A nanobody against a Pseudomonas DUF7683 domain

The target was a DUF7683 domain-containing protein from Pseudomonas, possibly a single domain of it, with the sequence: MKYIIEAFDKKTEFLAFKVNLPDGYDSQLAQIMKWTLLPRGGEGYNMTMDQIAAIEVIAGRPFYDDAHIFQITSKA

The starting design was a 118-residue nanobody: QVQLVESGGGLVQAGGSLRLSCAASGSGFIIEFVGWYRQAPGKQRDFLAVILRDGSTVYADSVKGRFTISRDNAKNTAYLQMNSLKVEDTAVYYCAAIAIGLERRFYWGQGTQVTVSS

All structures and binding outcomes described here were computed from models of the complex, and none was measured. Residues are numbered sequentially along each chain, without an antibody numbering scheme.

The nanobody sat against a largely helical surface. Its Tyr37, Phe47 and Val50 gathered around the target's Val57, while its Phe106 covered the target's Gly60, Arg61 and Pro62. Two binder arginines, Arg53 in CDR2 and Arg104 in CDR3, formed salt bridges with the target's Asp50 and Glu56, respectively. In each round, a script made mutations in the template, the best nanobody so far.

Round 1. With Phe33 to Ala in CDR1 and Leu102 to Pro in CDR3, predicted affinity came out ahead of the starting design. Phe33 had rested on the target's Asp50 and Ala53, whereas alanine only grazed its Ala53 and Val57. Neither residue at 102 made lasting contact. The binder's Arg53 lost its salt bridge, and its Glu32 and Asp54 came near the target's like-charged Asp50, so the contacts did not explain the gain. Both mutations entered the template.

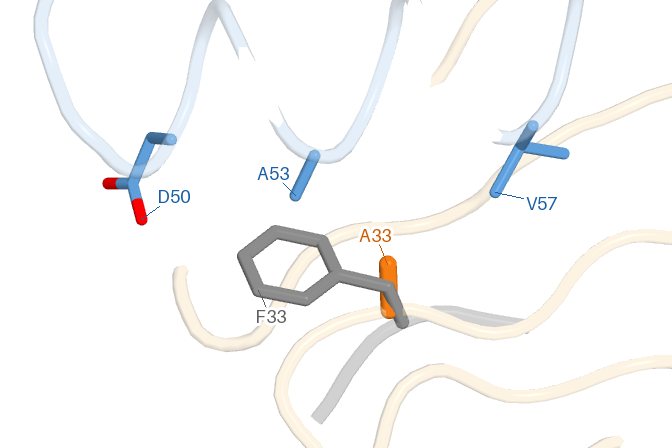
Phe33 to Ala beside the target's Asp50, Ala53 and Val57, with the old side chain gray, the new one orange and target residues blue. Throughout, dashed lines are the polar contacts of just the one model drawn; the text counts only contacts that most of the models share.

Round 2. The variant with Tyr59 to Phe in CDR2 and Ile98 to Leu in CDR3 seemed, in the model, to bind about as strongly as the template. Position 59 kept its hydrogen bond to the target's Gln28, which used the binder's backbone and needed no hydroxyl. Leu98 still touched the target's Ala53 but left its Glu56, which the binder's Phe106 picked up. The template stood.

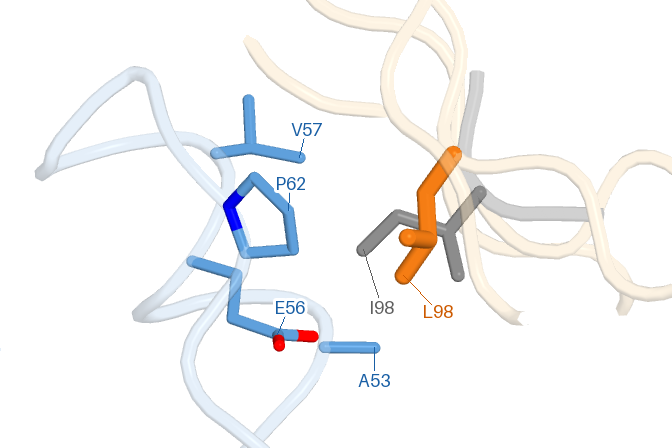
Ile98 to Leu with the target's Ala53, Glu56, Val57 and Pro62.

Round 3. Leu52 to Phe and Thr57 to Ile, both in CDR2, probably impaired binding severely, by prediction. Leu52 had lain against the target's Asp50 and Ala54, and the backbone of Thr57 had bonded to the target's Gln31. The variant could not be placed reliably. Added bulk may have crowded the contact, but neither mutation could be singled out.

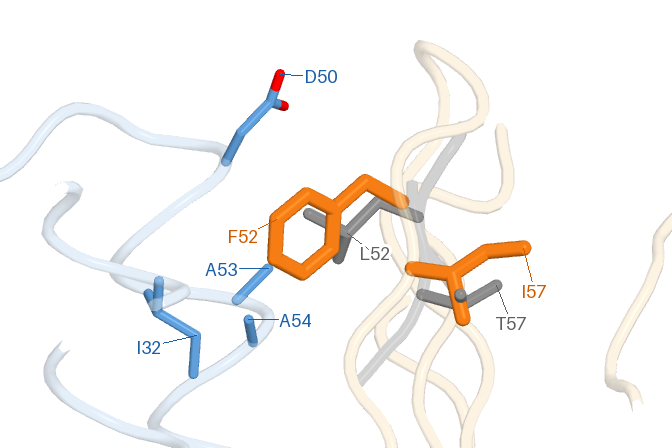
Leu52 to Phe and Thr57 to Ile with the target's Ile32, Asp50, Ala53 and Ala54.

Round 4. For Ile98 to Tyr and Phe106 to Trp, the takeaway was that predicted binding deteriorated sharply. Ile98 had fitted against the target's Ala53 and Glu56, and Phe106 against its Val57 and the loop from Gly60 to Pro62. No dependable complex emerged, perhaps because CDR3 had too little room for two enlarged side chains.

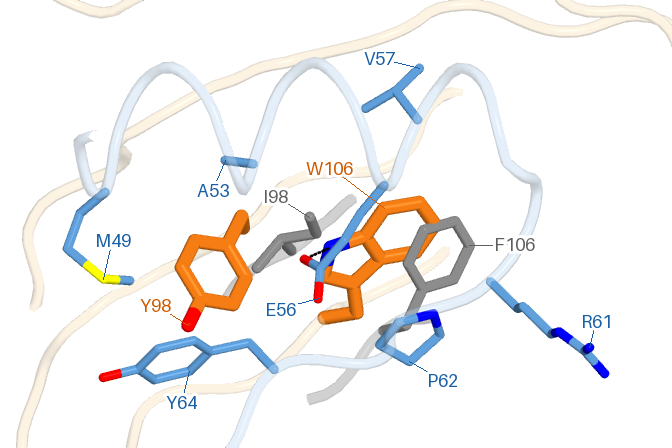
Ile98 to Tyr and Phe106 to Trp among target residues including Ala53, Glu56, Val57 and Pro62.

Round 5. The computed affinity of the Glu32 to Leu variant came out ahead of the template. This CDR1 glutamate had touched the target's Ala53 while holding a negative charge near its Asp50. Leucine kept the first contact and added the target's Met49, and the binder's Arg53 regained its salt bridge. Trading repulsion for a nonpolar contact was the likely benefit. This variant became the template.

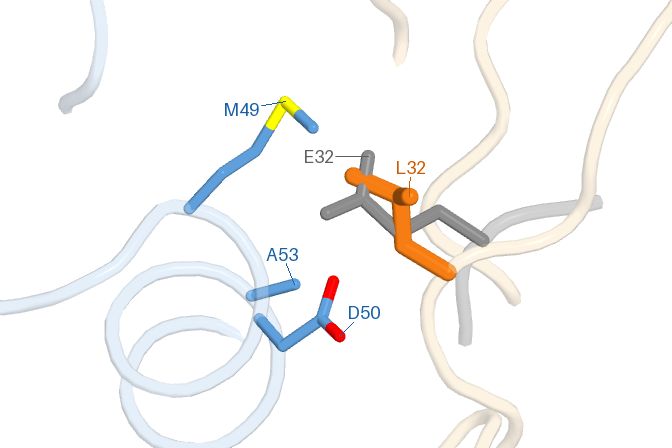
Glu32 to Leu with the target's Met49, Asp50 and Ala53.

Round 6. The Leu32 to Tyr variant appeared to bind less strongly than the template in the prediction. Tyrosine touched the same target residues, Met49 and Ala53, so the contacts offered no clear cause. A rigid ring may have fitted this patch less well than a branched aliphatic chain. Leucine stayed.

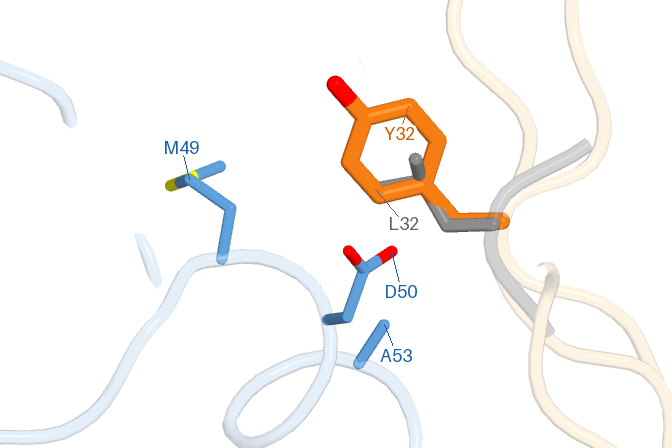
Leu32 to Tyr with the target's Met49, Asp50 and Ala53.

Round 7. Leu52 to Gly and Ser56 to Asn in CDR2 probably made no difference to modeled binding. Glycine gave up the contact with the target's Ala54, while Asn56 bonded to the target's Lys34, where serine had had no steady partner. The binder's Leu32 also lost its contacts. Gains and losses may have canceled, and the template was retained.

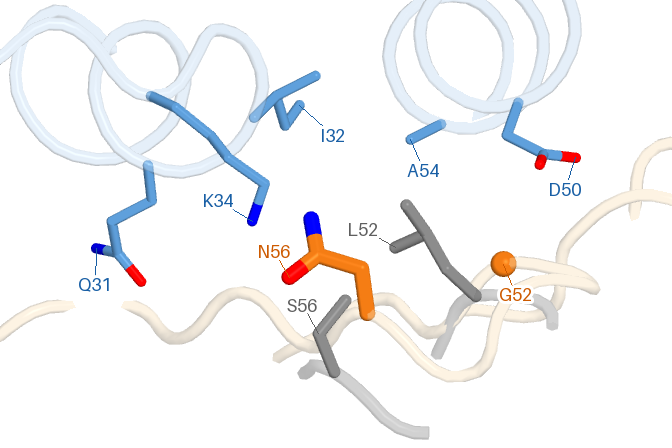
Leu52 to Gly and Ser56 to Asn with the target's Gln31, Ile32, Lys34, Asp50 and Ala54.

Round 8. With Gly35 to Lys in CDR1 and Val50 to Lys in CDR2, the takeaway was a steep deterioration in predicted binding. Gly35 had just brushed the target's Val57, and Val50 had pressed against it. The model found no convincing arrangement. Two long, charged side chains would plausibly be hard to bury against this nonpolar spot.

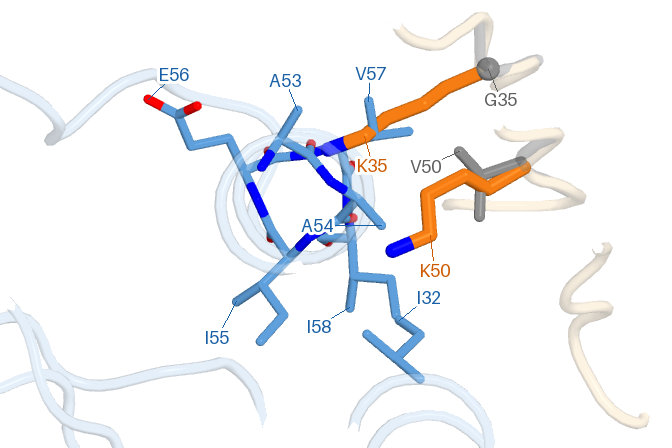
Gly35 to Lys and Val50 to Lys, laid onto the template's pose, near target residues including Ala54, Val57 and Ile58.

Round 9. With Leu52 to Asn and Phe106 to Leu, expected affinity came out behind the template. Asparagine only skimmed the target's Asp50 and Ala54, where leucine had sat firmly on Ala54. Leu106 kept the target's Gly60, Arg61 and Pro62 but no longer reached its Glu56. Both mutations thinned the packing, and either could have been responsible.

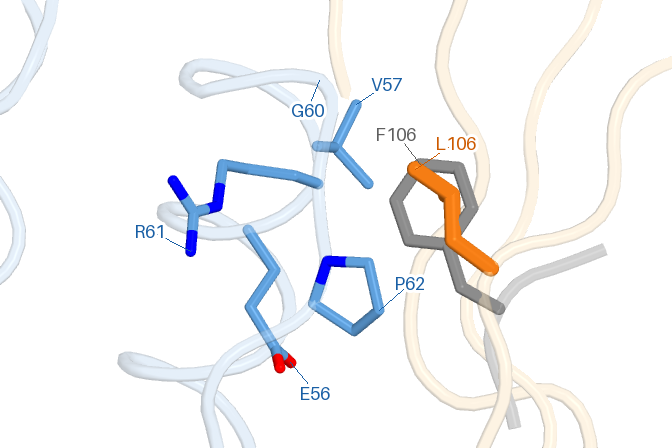
Phe106 to Leu with the target's Glu56, Val57, Gly60, Arg61 and Pro62.

Round 10. The variant with Leu32 to Glu and Arg53 to Leu seemed to bind less strongly than the modeled template. Glu32 lost the target's Met49 and again brought negative charge near its Asp50. Leu53 could not replace the arginine's salt bridge to that aspartate and found no other partner. The result mirrored round 5, although the separate cost of losing arginine remained unknown.

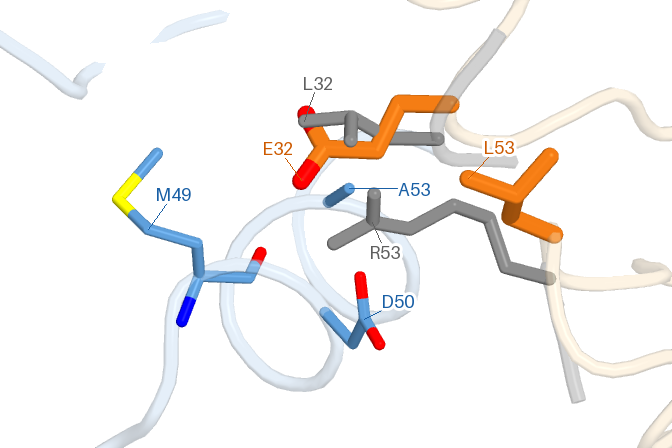
Leu32 to Glu and Arg53 to Leu with the target's Met49, Asp50 and Ala53.

Round 11. Ala33 to Thr and Leu52 to Met probably left computed binding unchanged. Threonine rested on the target's Ala53 as alanine had. Methionine kept the target's Ala54 and added its Asp50, while the binder's Val58 slipped off the target's Ile32. These modest changes in shape appeared to be tolerated but were not carried forward.

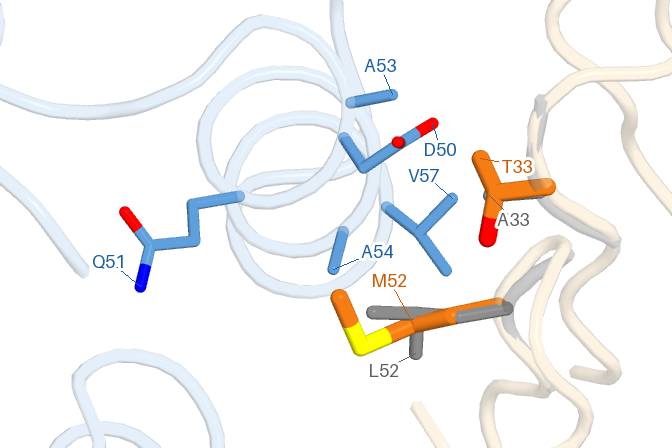
Ala33 to Thr and Leu52 to Met with the target's Asp50, Gln51, Ala53, Ala54 and Val57.

Round 12. The takeaway for Ile98 to Leu and Phe106 to Asn was that predicted binding deteriorated greatly. The original residues had together covered the target from Ala53 to Pro62, and the variant had no trustworthy placement. Since Leu98 had been tolerated in round 2, on an earlier template, suspicion fell mainly on the small, polar asparagine replacing a broad ring.

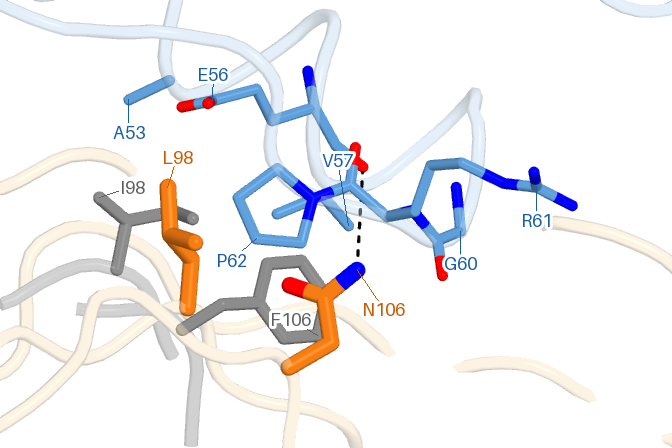
Ile98 to Leu and Phe106 to Asn with target residues including Ala53, Glu56, Val57 and Pro62.

Round 13. With Gly35 to Arg and Phe106 to Leu, modeled affinity came out far behind the template. No binding geometry could be assigned with confidence. Leu106 had still reached the target's Gly60 to Pro62 loop in round 9, which suggested that the extra harm came from putting a large cation where glycine had narrowly cleared the target's Val57.

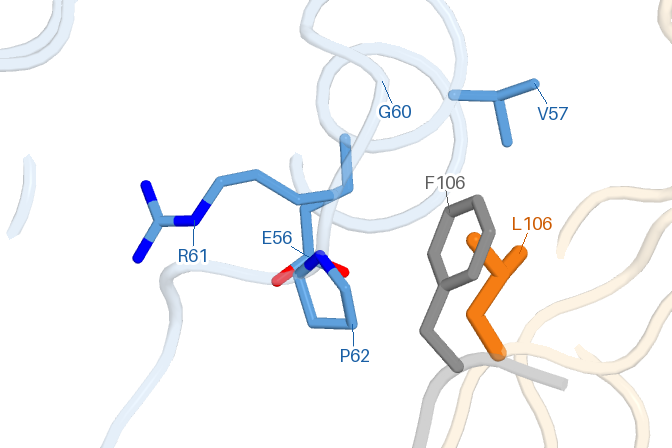
Phe106 to Leu beside the target's Glu56, Val57, Gly60, Arg61 and Pro62.

Round 14. The variant with Ala33 to Tyr and Val58 to Tyr was predicted to bind far less strongly than the template. Ala33 had met the target's Ala53, and Val58 in CDR2 had nestled among its Gln28, Gln31 and Ile32. The variant's position was left uncertain. Crowding was plausible, though position 33 had held a ring in the starting design, and neither tyrosine was tested alone.

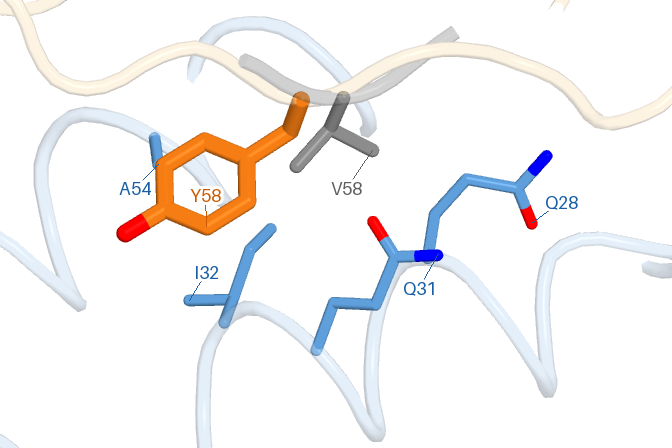
Val58 to Tyr with the target's Gln28, Gln31, Ile32 and Ala54.

Round 15. Leu52 to Phe, on its own, probably impaired predicted binding. The ring kept the target's Ala54 and added its Asp50 and Ile32, but the binder's Val58 lost its hold on that same Ile32. The ring may therefore have displaced a neighbor's contact, although a similar loss had been tolerated in round 11. Touching more of the target did not ensure a better fit.

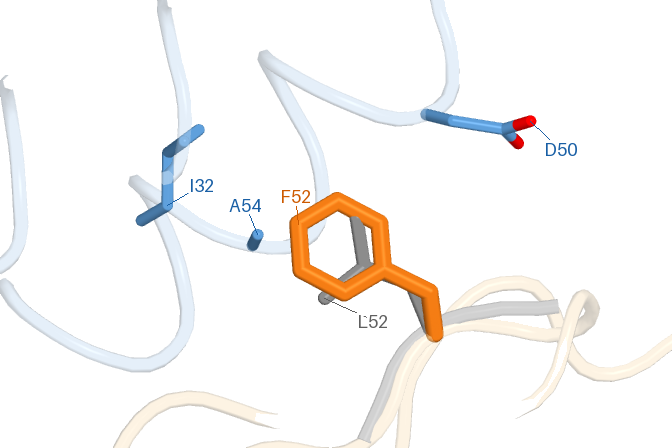
Leu52 to Phe with the target's Ile32, Asp50 and Ala54.

Round 16. For Thr57 to Ala and Tyr59 to His, the takeaway was that computed binding improved. Ala57 lost the backbone hydrogen bond to the target's Gln31, while His59 kept the one to its Gln28. Elsewhere, the binder's Ala33, Val50 and Leu52 gained contacts with the target's Ala54, Ile58 and Asp50, respectively. The pair may have let the nanobody settle more closely, and both mutations joined the template.

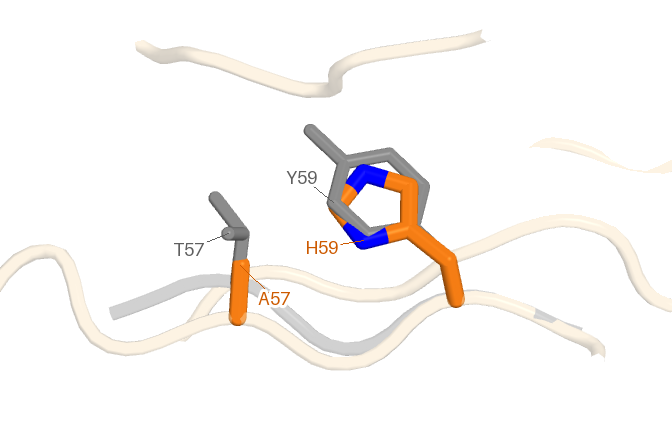
Thr57 to Ala and Tyr59 to His, with no target residue near enough to be drawn.

Round 17. With Leu52 to Lys and Arg104 to Tyr, predicted affinity came out even with the template. Lysine kept leucine's contacts and bonded to the backbone of the target's Ile32. Tyr104 exchanged the salt bridge to the target's Glu56 for a hydrogen bond, stayed against its Tyr64 and reached its Met49. Each apparently made an adequate substitute, but the template was kept.

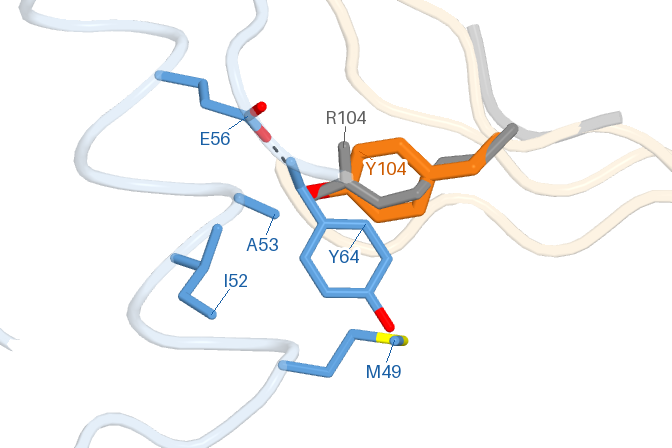
Arg104 to Tyr with the target's Met49, Ile52, Ala53, Glu56 and Tyr64.

Round 18. The variant with Val50 to Ile and Arg104 to Gly seemed, by computation, to bind less strongly than the template. Ile50 met the same target residues as valine: Ala54, Val57 and Ile58. Gly104 lost the target's Glu56 and Tyr64, although the binder's Arg105 took over the salt bridge. The binder's Tyr37 also lost hydrogen bonds to the target's backbone at Ile58 and Gly60. Either the missing side chain or the bulkier isoleucine could have caused the decline.

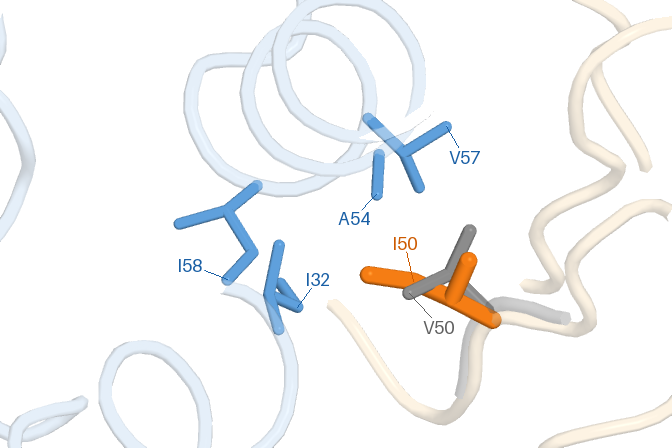
Val50 to Ile with the target's Ile32, Ala54, Val57 and Ile58.

Round 19. Ala57 to Gln and His59 to Leu probably made no difference to expected binding. Gln57 restored the backbone hydrogen bond to the target's Gln31, and Leu59 preserved the one to its Gln28. The binder's Val50 and Leu52 lost the contacts gained in round 16, perhaps offsetting the restored bond. The template stood.

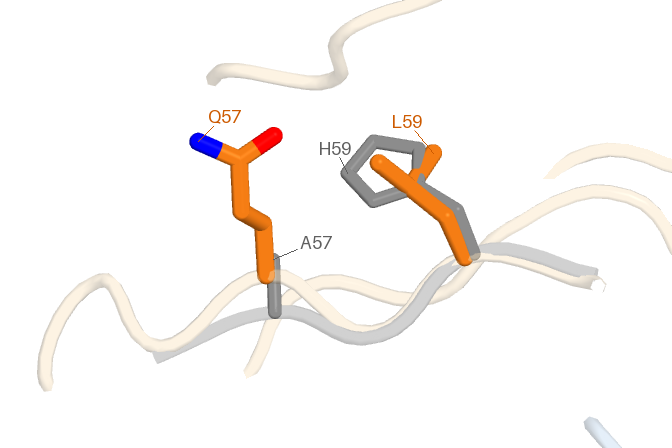
Ala57 to Gln and His59 to Leu, with no target residue close enough to be shown.

The best design was the one from round 16, carrying Glu32 to Leu, Phe33 to Ala, Thr57 to Ala, Tyr59 to His and Leu102 to Pro. Its interface was modeled with confidence, and it was predicted to bind far better than the starting design. Its sequence was: QVQLVESGGGLVQAGGSLRLSCAASGSGFIILAVGWYRQAPGKQRDFLAVILRDGSAVHADSVKGRFTISRDNAKNTAYLQMNSLKVEDTAVYYCAAIAIGPERRFYWGQGTQVTVSS

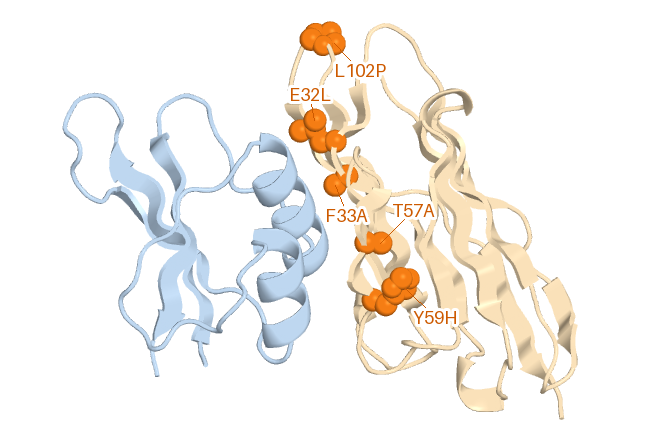
The whole final complex, with the target pale blue, the binder pale orange and side chains that differ from the start as orange spheres.

For this target, the predictions favored compact nonpolar side chains along the helix bearing its Ala53, Ala54 and Val57: leucine at binder position 32, alanine or threonine at 33, valine at 50, and isoleucine or leucine at 98. The binder's Tyr37, Phe47, Val58 and Phe106 completed the core, and every variant that replaced Phe106 fared worse, though always with a second mutation. At the edges, the favored design paired Arg53 with the target's Asp50 and Arg104 with its Glu56, with tyrosine a possible alternative at 104. Binder position 59 bonded through its backbone and accepted varied side chains, while 52 accepted flexible chains, or even glycine, in combination with other changes. The predictions argued against negative charge near the target's Asp50, long cations at binder positions 35 and 50, and aromatic rings in place of Leu32 or Leu52.